The nanobody covered a mixed surface of helix, strand and loop on its target, a DUF4387 domain-containing protein from Pseudomonadota. Hydrophobic side chains there offered places to pack, while backbone groups and acidic residues offered hydrogen bonds. All effects on binding described here were estimated from computed structures, and none has been tested by experiment.

Target sequence: MTTVPLSSLATVIRSKNAGPFLLTFDVMFEDAAHFDTVWESGRFTKPAMAELFGVEENAITSIFAVPRGQAIKVTMRRQLPQGKLGESDMYGCQQHAPLLDLAIPLRVA

Starting nanobody: QLQLVESGGGLVQAGGSMRLSCAASRNTFGYVVGWHRQAPGKQRELVAKIIASYTDYADSVKGRFTISRDNTKNTVYLQMNSLKVEDTAVYYCAAYNPIILSEYWGQGTQVTVSS

A model of the two together, with the target as the first chain:
């Protein structure tokens, strides 16, 4: 069984705010076969995402595919950043980093 | 909840190498783990950080320091090469999860670089 990082299959991986208490992650694919492989891999579940991001499972509010756009969307609840911990460029622009190396099994090498 | 213990500090000659370890009491998935340092009379500064396989470094240490992670040991390392006297400081390990705003710090380990 060979695995590859999600970043090698996805065309875009990014995060964005969906209001003050929600954070969304978009995983988008140009290749439909890559989209199918990733979506059917079993790696996009609430327990798995909660572990990956170090949050409680109930913080993951939704995970779904948008097949017409070849995209997967993960939404989670977060505490609004207050700036006191001081490193917004360290933390604010790289929130999707745990997804980059998520191991995706390939069924056929 | 999350405890961090640094080790590996000490005295080293300029030009030498040293590896610091930061052992965590449990996995640090979802946390940015970083090494910070504070020299006498100076503000604490970020030296290197890692989340998953993504790494970043302060300009003053790029090319000389390498941060890495061993998830099987819940340990983050800072390999410091080509050490300079200005690298002398107390080095702190910190773990921060920006989604839930949790932050944990170790007690620090002294690194002294002699000429």
């Amino acid at each position: 069984m060979t695995t590859v990082p999600l970043s090698s299959l996805a065309t875009v991986i990014r995060s964005k705010n969906a209001g003050p208490f929600l954070l969304t992650f978009d995983v988008m694919f140009e290749d439909a076969a890559h989209f199918d492989t990733v979506w059917e891999s079993g790696r996009f579940t609430k327990p798995a995402m909660a572990e990956l991001f170090g949050v409680e499972e109930n913080a993951i509010t939704s995970i779904f595919a948008v097949p017409r756009g070849q995209a997967i969307k993960v939404t989670m609840r977060r505490q609004l950043p207050q700036g006191k911990l001081g490193e917004s460029d360290m933390y604010g622009c790289q929130q999707h980093a745990p997804l980059l190396d998520l191991a995706i099994p390939l069924r056929v090498a | 909840q999350l405890q961090l213990v640094e080790s590996g500090g000490g005295l080293v000659q300029a030009g030498g190498s040293m590896r610091l370890s930061c052992a965590a009491s449990r996995n640090t998935f979802g946390y940015v783990v970083g090494w910070h340092r504070q020299a006498p009379g100076k503000q604490r500064e970020l030296v290197a950080k890692i989340i998953a396989s993504y790494t970043d470094y302060a300009d003053s240490v790029k090319g000389r320091f390498t941060i890495s992670r061993d998830n099987t040991k819940n340990t983050v390392y800072l390999q410091m090469n080509s050490l300079k006297v200005e690298d002398t400081a107390v080095y702190y390990c910190a773990a921060y999860n920006p989604i839930i705003l949790s932050e944990y710090w170790g007690q620090g380990t002294q690194v002294t670089v002699s000429s």

Residues are numbered sequentially along each chain, not by an antibody scheme. Each trial mutated the parent sequence, meaning the best design up to that point, and was compared with it.

Trial 1 made the mutations K49→W/L101→I. In the nanobody's CDR2, K49 had hydrogen-bonded to the backbone of target M90, while L101 in CDR3 had rested against target P81. The result was a predicted loss, and the parent sequence was kept. The variant could not be placed reliably on the target, and this trial alone could not assign the loss to either mutation.

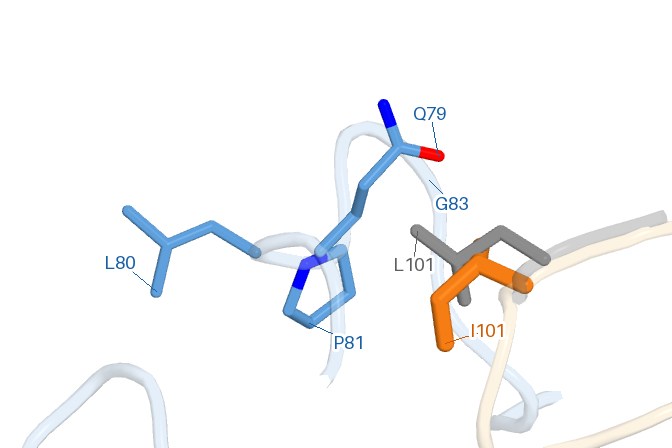
L101→I, with the old side chain in gray, the new one in orange, and target Q79, L80, P81 and G83 in blue. Dashes in these pictures mark polar contacts in a single prediction; the text counts only contacts that most of the models share.

Trial 2 shortened a CDR3 side chain with I99→V. The isoleucine had packed against target L23, F53, V55, M76 and R78, and its backbone had hydrogen-bonded to that of target Q79. The mutation was predicted to destabilize the complex. No dependable binding pose emerged, but valine, one carbon smaller, may have filled this largely hydrophobic patch less completely.

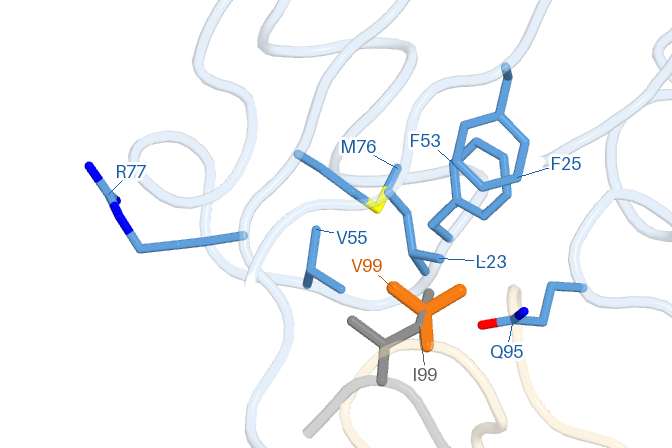
I99→V among target L23, F53, V55 and M76.

Trial 3 tested K49→W alone, again replacing the lysine that bonded to the backbone of target M90. The modelled interface deteriorated, so this mutation was unfavorable even without L101→I. Its new contacts were uncertain. A rigid indole probably could not stand in for a flexible chain that delivers an amino group to a backbone carbonyl.

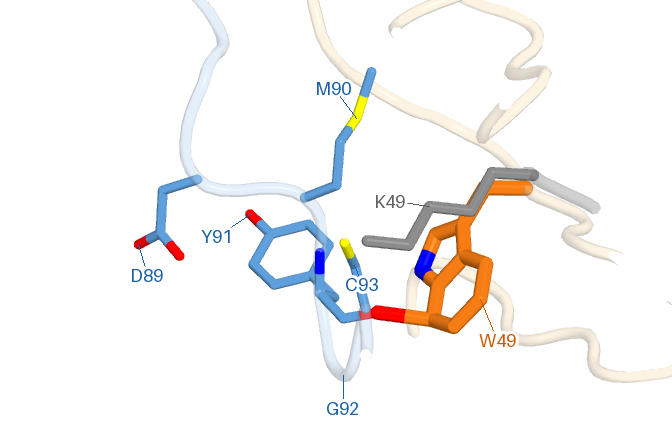
K49→W beside target D89, M90 and Y91.

Trial 4 introduced A52→R in CDR2, where alanine had only grazed target A97, P98 and D101. This gave a predicted loss, with no trustworthy placement of the nanobody. Arginine might in principle have paired with target D101, but its length may have been hard to accommodate so close to the helix.

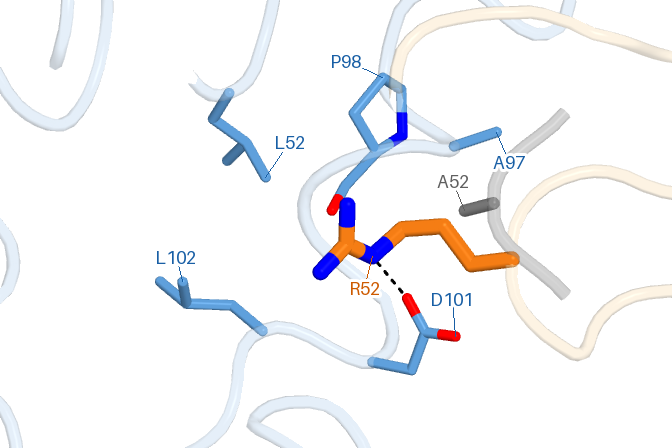
A52→R near target A97, P98 and D101.

Trial 5 used K49→I, putting a branched hydrocarbon in place of the hydrogen-bond donor to target M90. It was predicted to destabilize the complex, and the binding geometry was left unresolved. An isoleucine side chain cannot donate a hydrogen bond, which suggested that the lysine's polar tip mattered.

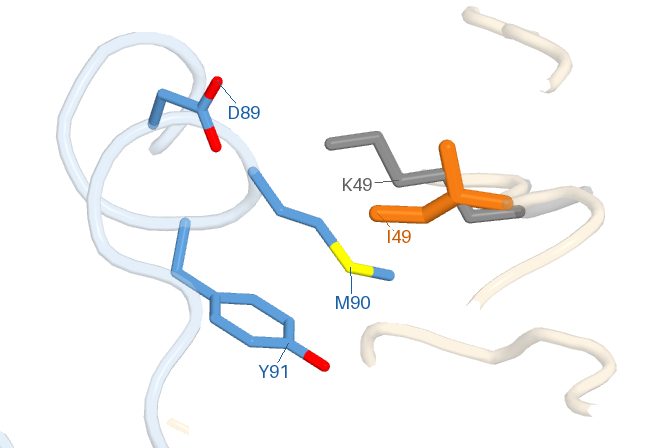
K49→I overlaid on the parent's pose, with target D89, M90 and Y91.

Trial 6 combined Y96→F/I99→E in CDR3. Y96 had leaned on target Y91, and I99 had occupied the patch around target F53 and V55. The modelled interface deteriorated, leaving no reliable contacts to inspect. Burying a carboxylate among hydrophobic groups is usually costly, although removing the tyrosine hydroxyl could also have contributed.

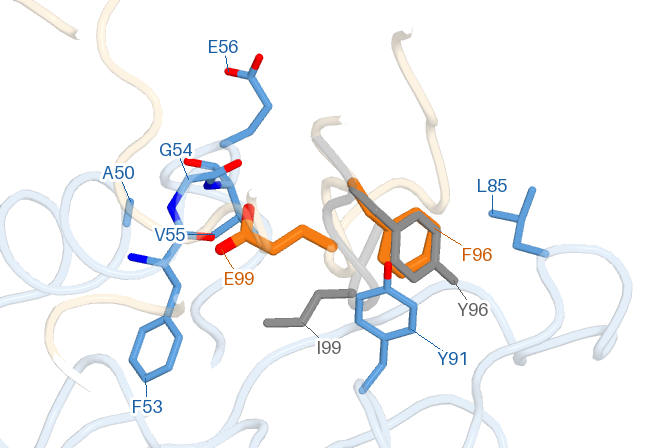
Y96→F/I99→E overlaid on the parent's pose, with target F53, V55, L85 and Y91.

Trial 7 trimmed CDR1 with V32→A, at a valine that had packed against target Y91. The outcome was a predicted gain, and this variant became the parent sequence. Alanine only brushed target C93, but nanobody Y96 gained packing on target M90. Meanwhile, nanobody I51, Y54 and I99 lost their packing on target P98, Q94 and R78, respectively. The smaller residue may have let the nanobody settle differently, though these contacts did not clearly explain the gain.

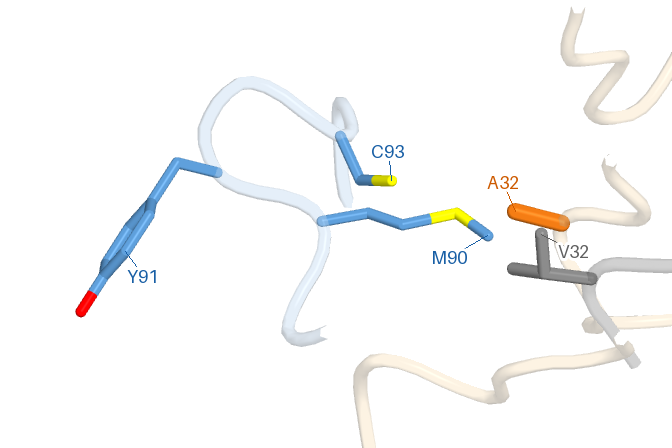
V32→A beside target M90, Y91 and C93.

Trial 8 paired F29→H/N97→I. F29 in CDR1 had touched target E51, and N97 in CDR3 had hydrogen-bonded to the backbone of target F53 and G54. A large predicted loss followed, and the nanobody's position became uncertain. Isoleucine could not reproduce the amide's hydrogen bonds, a plausible cause that could not be separated from the effect of the more polar histidine.

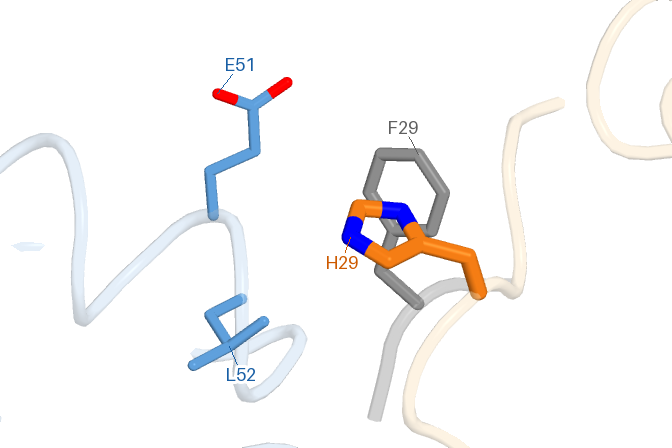
F29→H overlaid on the parent's pose, with target E51 and L52.

Trial 9 changed neighboring CDR2 residues with I51→M/A52→L. I51 had packed against target A97, while A52 lay in light contact with target A97, P98 and D101. The modelled interface deteriorated sharply, without a credible pose. Leucine may have crowded the helix, as proposed for arginine, but the flexible methionine could also have fitted poorly.

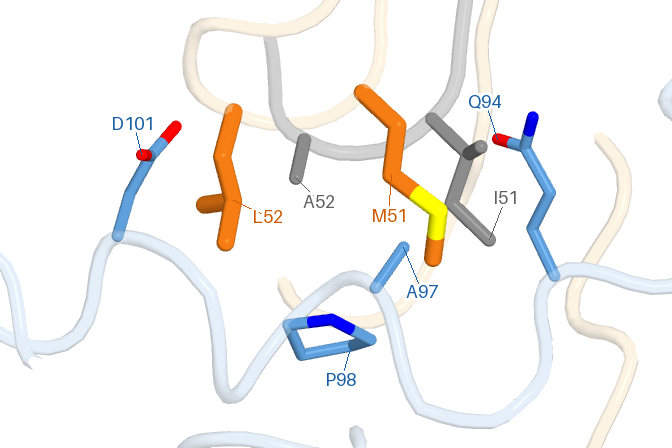
I51→M/A52→L facing target Q94, A97, P98 and D101.

Trial 10 made S53→I/I99→T. S53 in CDR2 had hydrogen-bonded to target D101 through both backbone and side chain, and I99 had contacted target L23, F53, V55 and M76. The pair was predicted to destabilize the complex severely. New contacts could not be established, but both mutations seemed mismatched: one removed a hydroxyl from an acidic partner, and the other brought a hydroxyl into a hydrophobic site.

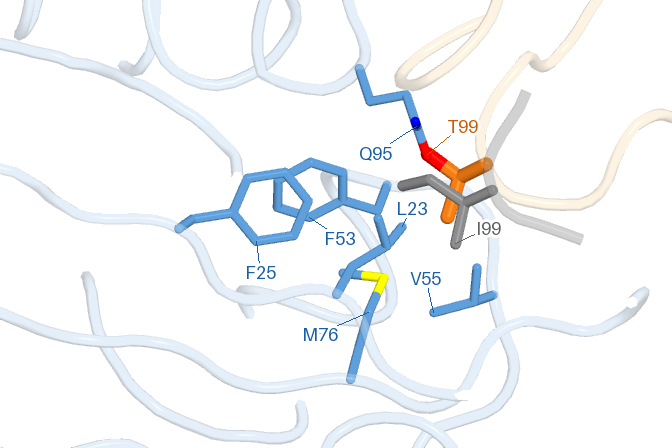
I99→T among target L23, F53, V55 and M76.

Trial 11 introduced N97→D/L101→V, at residues that had respectively bonded to the backbone of target F53 and G54 and packed against target P81. The predicted loss was large, and no arrangement of the complex was convincing. Aspartate resembles asparagine in shape but lacks its donor group and may repel backbone carbonyls. The valine's share remained unknown.

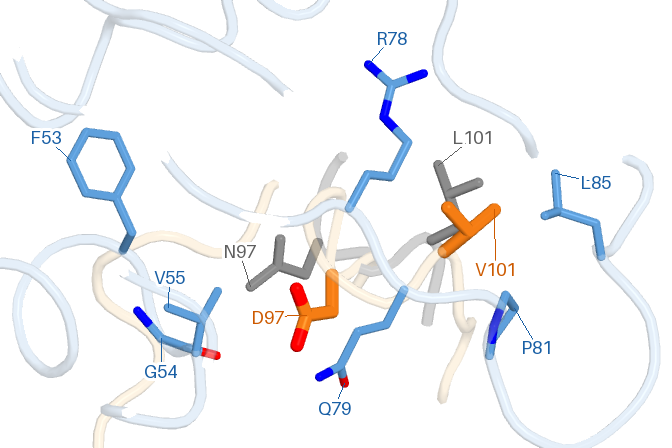
N97→D/L101→V overlaid on the parent's pose, with target F53, G54 and P81.

Trial 12 applied A32→V/E103→M. Both old residues had made only glancing contacts, A32 with target C93 and E103, in CDR3, with target S88. The modelled interface improved, and both mutations entered the parent sequence. V32 and M103 each packed against target Y91. Nanobody F29 gained target L52, and I99 regained target R78 and the backbone bond to Q79, though it left target L23 and nanobody Y96 left target M90.

Because the valine was restored, this design differed from the start only by E103→M, which therefore accounted for its predicted advantage over the start. An uncharged, flexible methionine probably suited the surface around target Y91 better than glutamate did.

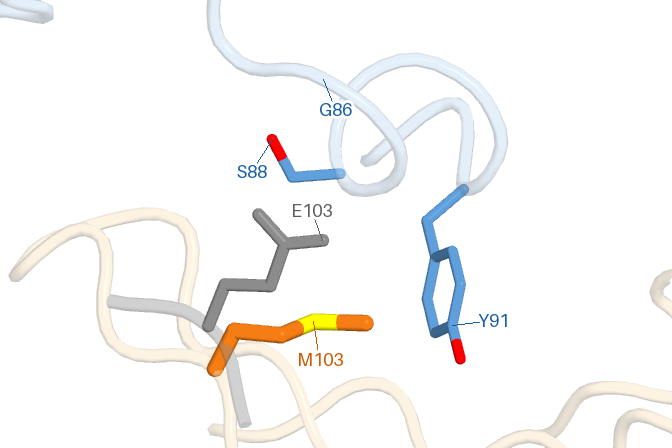
E103→M near target G86, S88 and Y91.

Trial 13 tested V32→I/I99→K. V32 had contacted target Y91, while I99 had packed against target F53, V55, M76 and R78 and bonded to the Q79 backbone. This produced a large predicted loss and an ill-defined pose. A positive charge in a hydrophobic patch bordered by arginine was a likely liability, though the extra bulk at nanobody position 32 was not tested separately.

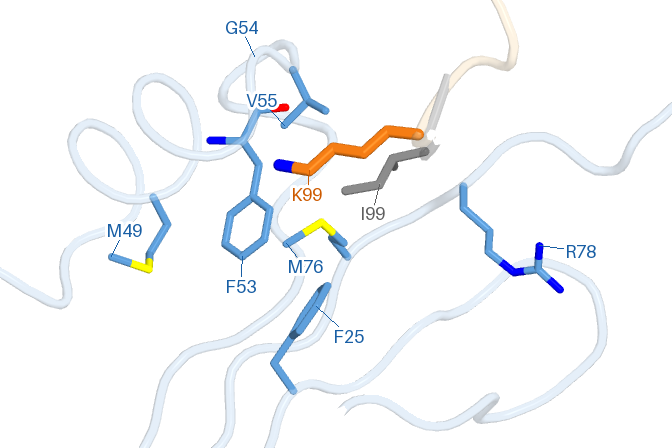
I99→K overlaid on the parent's pose, with target F53, V55, M76 and R78.

Trial 14 made F29→D, replacing a ring that now lay against target L52. The mutation was predicted to destabilize the complex strongly. Where the aspartate would sit was unclear, but it offered little hydrophobic surface and may have been repelled by nearby target E51.

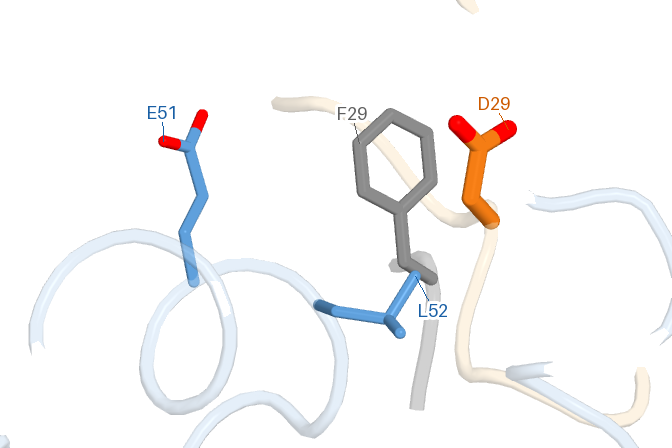
F29→D beside target E51 and L52.

Trial 15 combined G30→K/I51→T. G30 in CDR1 had formed a backbone-to-backbone hydrogen bond with target L52, and I51 had covered target A97 and P98. The modelled interface deteriorated greatly, and the variant had no reliable placement. Adding a side chain to glycine may have blocked the close backbone approach, while threonine may have weakened the packing on the helix.

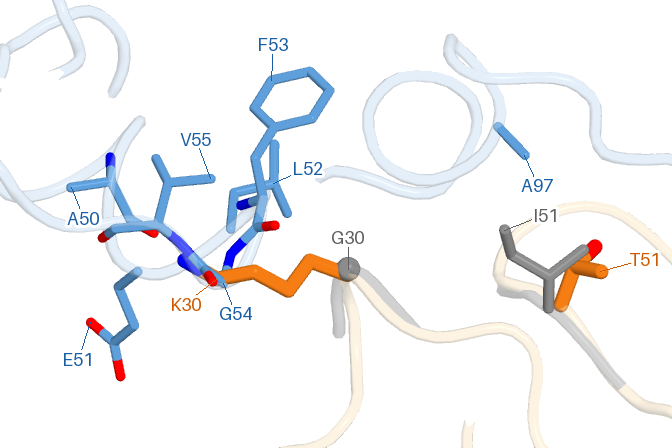
G30→K/I51→T overlaid on the parent's pose, with target E51, L52, F53 and A97.

Trial 16 repeated I99→V in the current parent sequence, where isoleucine contacted target F53, V55, M76 and R78 and bonded to the Q79 backbone. It was again a predicted loss. Valine packed against target L23, F53, V55 and M76, but lacked the R78 contact and Q79 bond. Elsewhere, nanobody F29, V32 and L46 gained target P98, M90 and D89, respectively, while nanobody V32 and H36 lost target Y91. The shorter side chain probably spanned its patch less well.

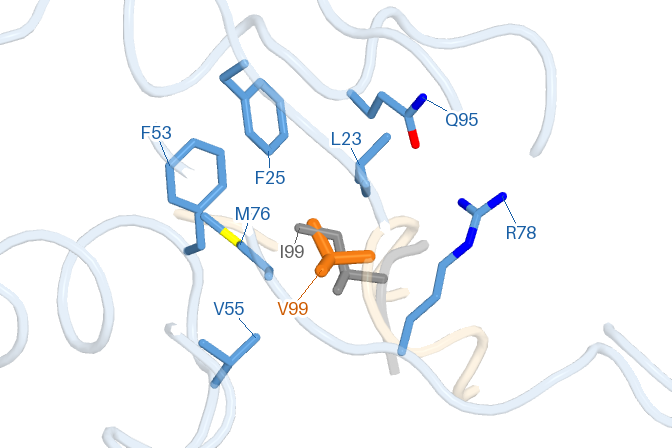
I99→V with target L23, F53, V55, M76 and R78.

Trial 17 introduced G30→Y/I100→T. G30 had supplied the backbone bond to target L52, and I100 in CDR3 had rested on target V55. The pair was predicted to destabilize the complex markedly, and its contacts could not be determined. Either a bulky ring in place of glycine or a polar residue beside the target's valine could have been responsible.

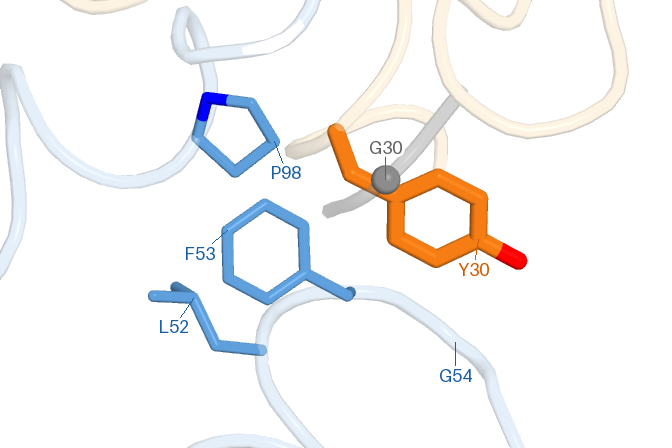
G30→Y near target L52, F53, G54 and P98.

Trial 18 removed a side chain with L101→G. The leucine had packed against target Q79, L80 and P81. The mutation was predicted to stabilize the complex and was carried forward. Glycine scarcely reached target E87, but nanobody V32 gained packing on target M90, framework L46 packed on target D89, and nanobody K49 bonded to the D89 backbone. Nanobody V32 and H36 lost their contacts with target Y91, including the histidine's hydrogen bond. Less bulk or more backbone freedom may have let the nanobody sit better against this target loop. Several of these shifts also occurred in trial 16, so they were not a sufficient explanation.

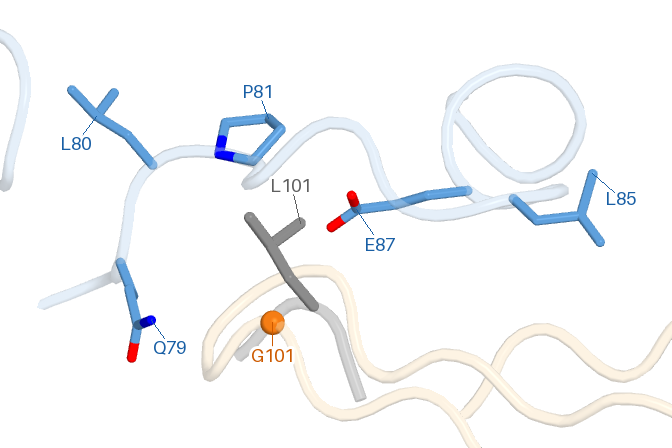
L101→G with target Q79, L80, P81 and E87.

Trial 19 made K49→Y, at a lysine that now bonded to the backbone of target D89 and Y91 and packed against M90. The result was a large predicted loss with no well-defined pose. Like tryptophan and isoleucine, tyrosine probably could not match lysine's combination of a slender chain and a charged tip.

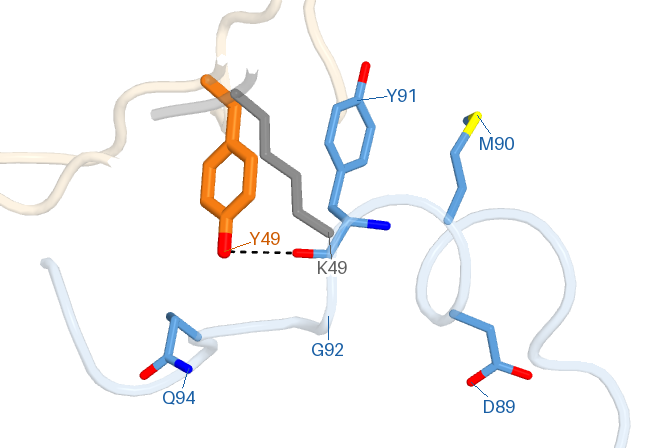
K49→Y beside target D89, M90, Y91 and Q94.

The best design was therefore that of trial 18. It differed from the start by L101→G/E103→M and represented a large predicted gain, with moderate confidence in its modelled interface.

Final nanobody: QLQLVESGGGLVQAGGSMRLSCAASRNTFGYVVGWHRQAPGKQRELVAKIIASYTDYADSVKGRFTISRDNTKNTVYLQMNSLKVEDTAVYYCAAYNPIIGSMYWGQGTQVTVSS

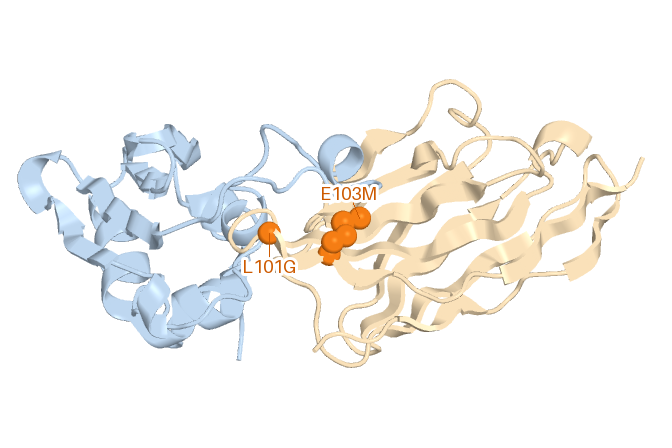
The whole final complex, with the target in pale blue, the nanobody in pale orange, and side chains that differ from the start as orange spheres.

The predictions favored a binder that combined hydrophobic packing with hydrogen bonds to the target's backbone. In CDR3, that meant isoleucine at position 99, packed against target V55, M76 and R78 and bonded to Q79, with I100 on target V55 and the N97 amide at the backbone of target F53 and G54. Glycine was preferred to leucine at binder position 101, and methionine to glutamate at 103, where it finally lay against target G86, E87 and M90.

Around target M90, the models favored binder K49 for its bonds to the loop backbone, supported by V32, Y96 and framework H36, L46 and W105. At the helix bearing target A97 and D101, they favored hydrophobic I51, small A52 and hydrogen-bonding S53 on the binder, with Y54 alongside. In CDR1, they favored keeping F29 and the backbone-bonding G30. Several of these preferences rested only on paired mutations or on contacts, and were less certain than those at positions 49 and 99.

The predictions argued against aromatic or branched replacements for binder K49, a shorter residue at 99, arginine at 52 and aspartate at 29. More tentatively, they disfavored polar or charged residues at 99, large side chains at 30, and loss of the side-chain hydrogen bonds at 53 and 97.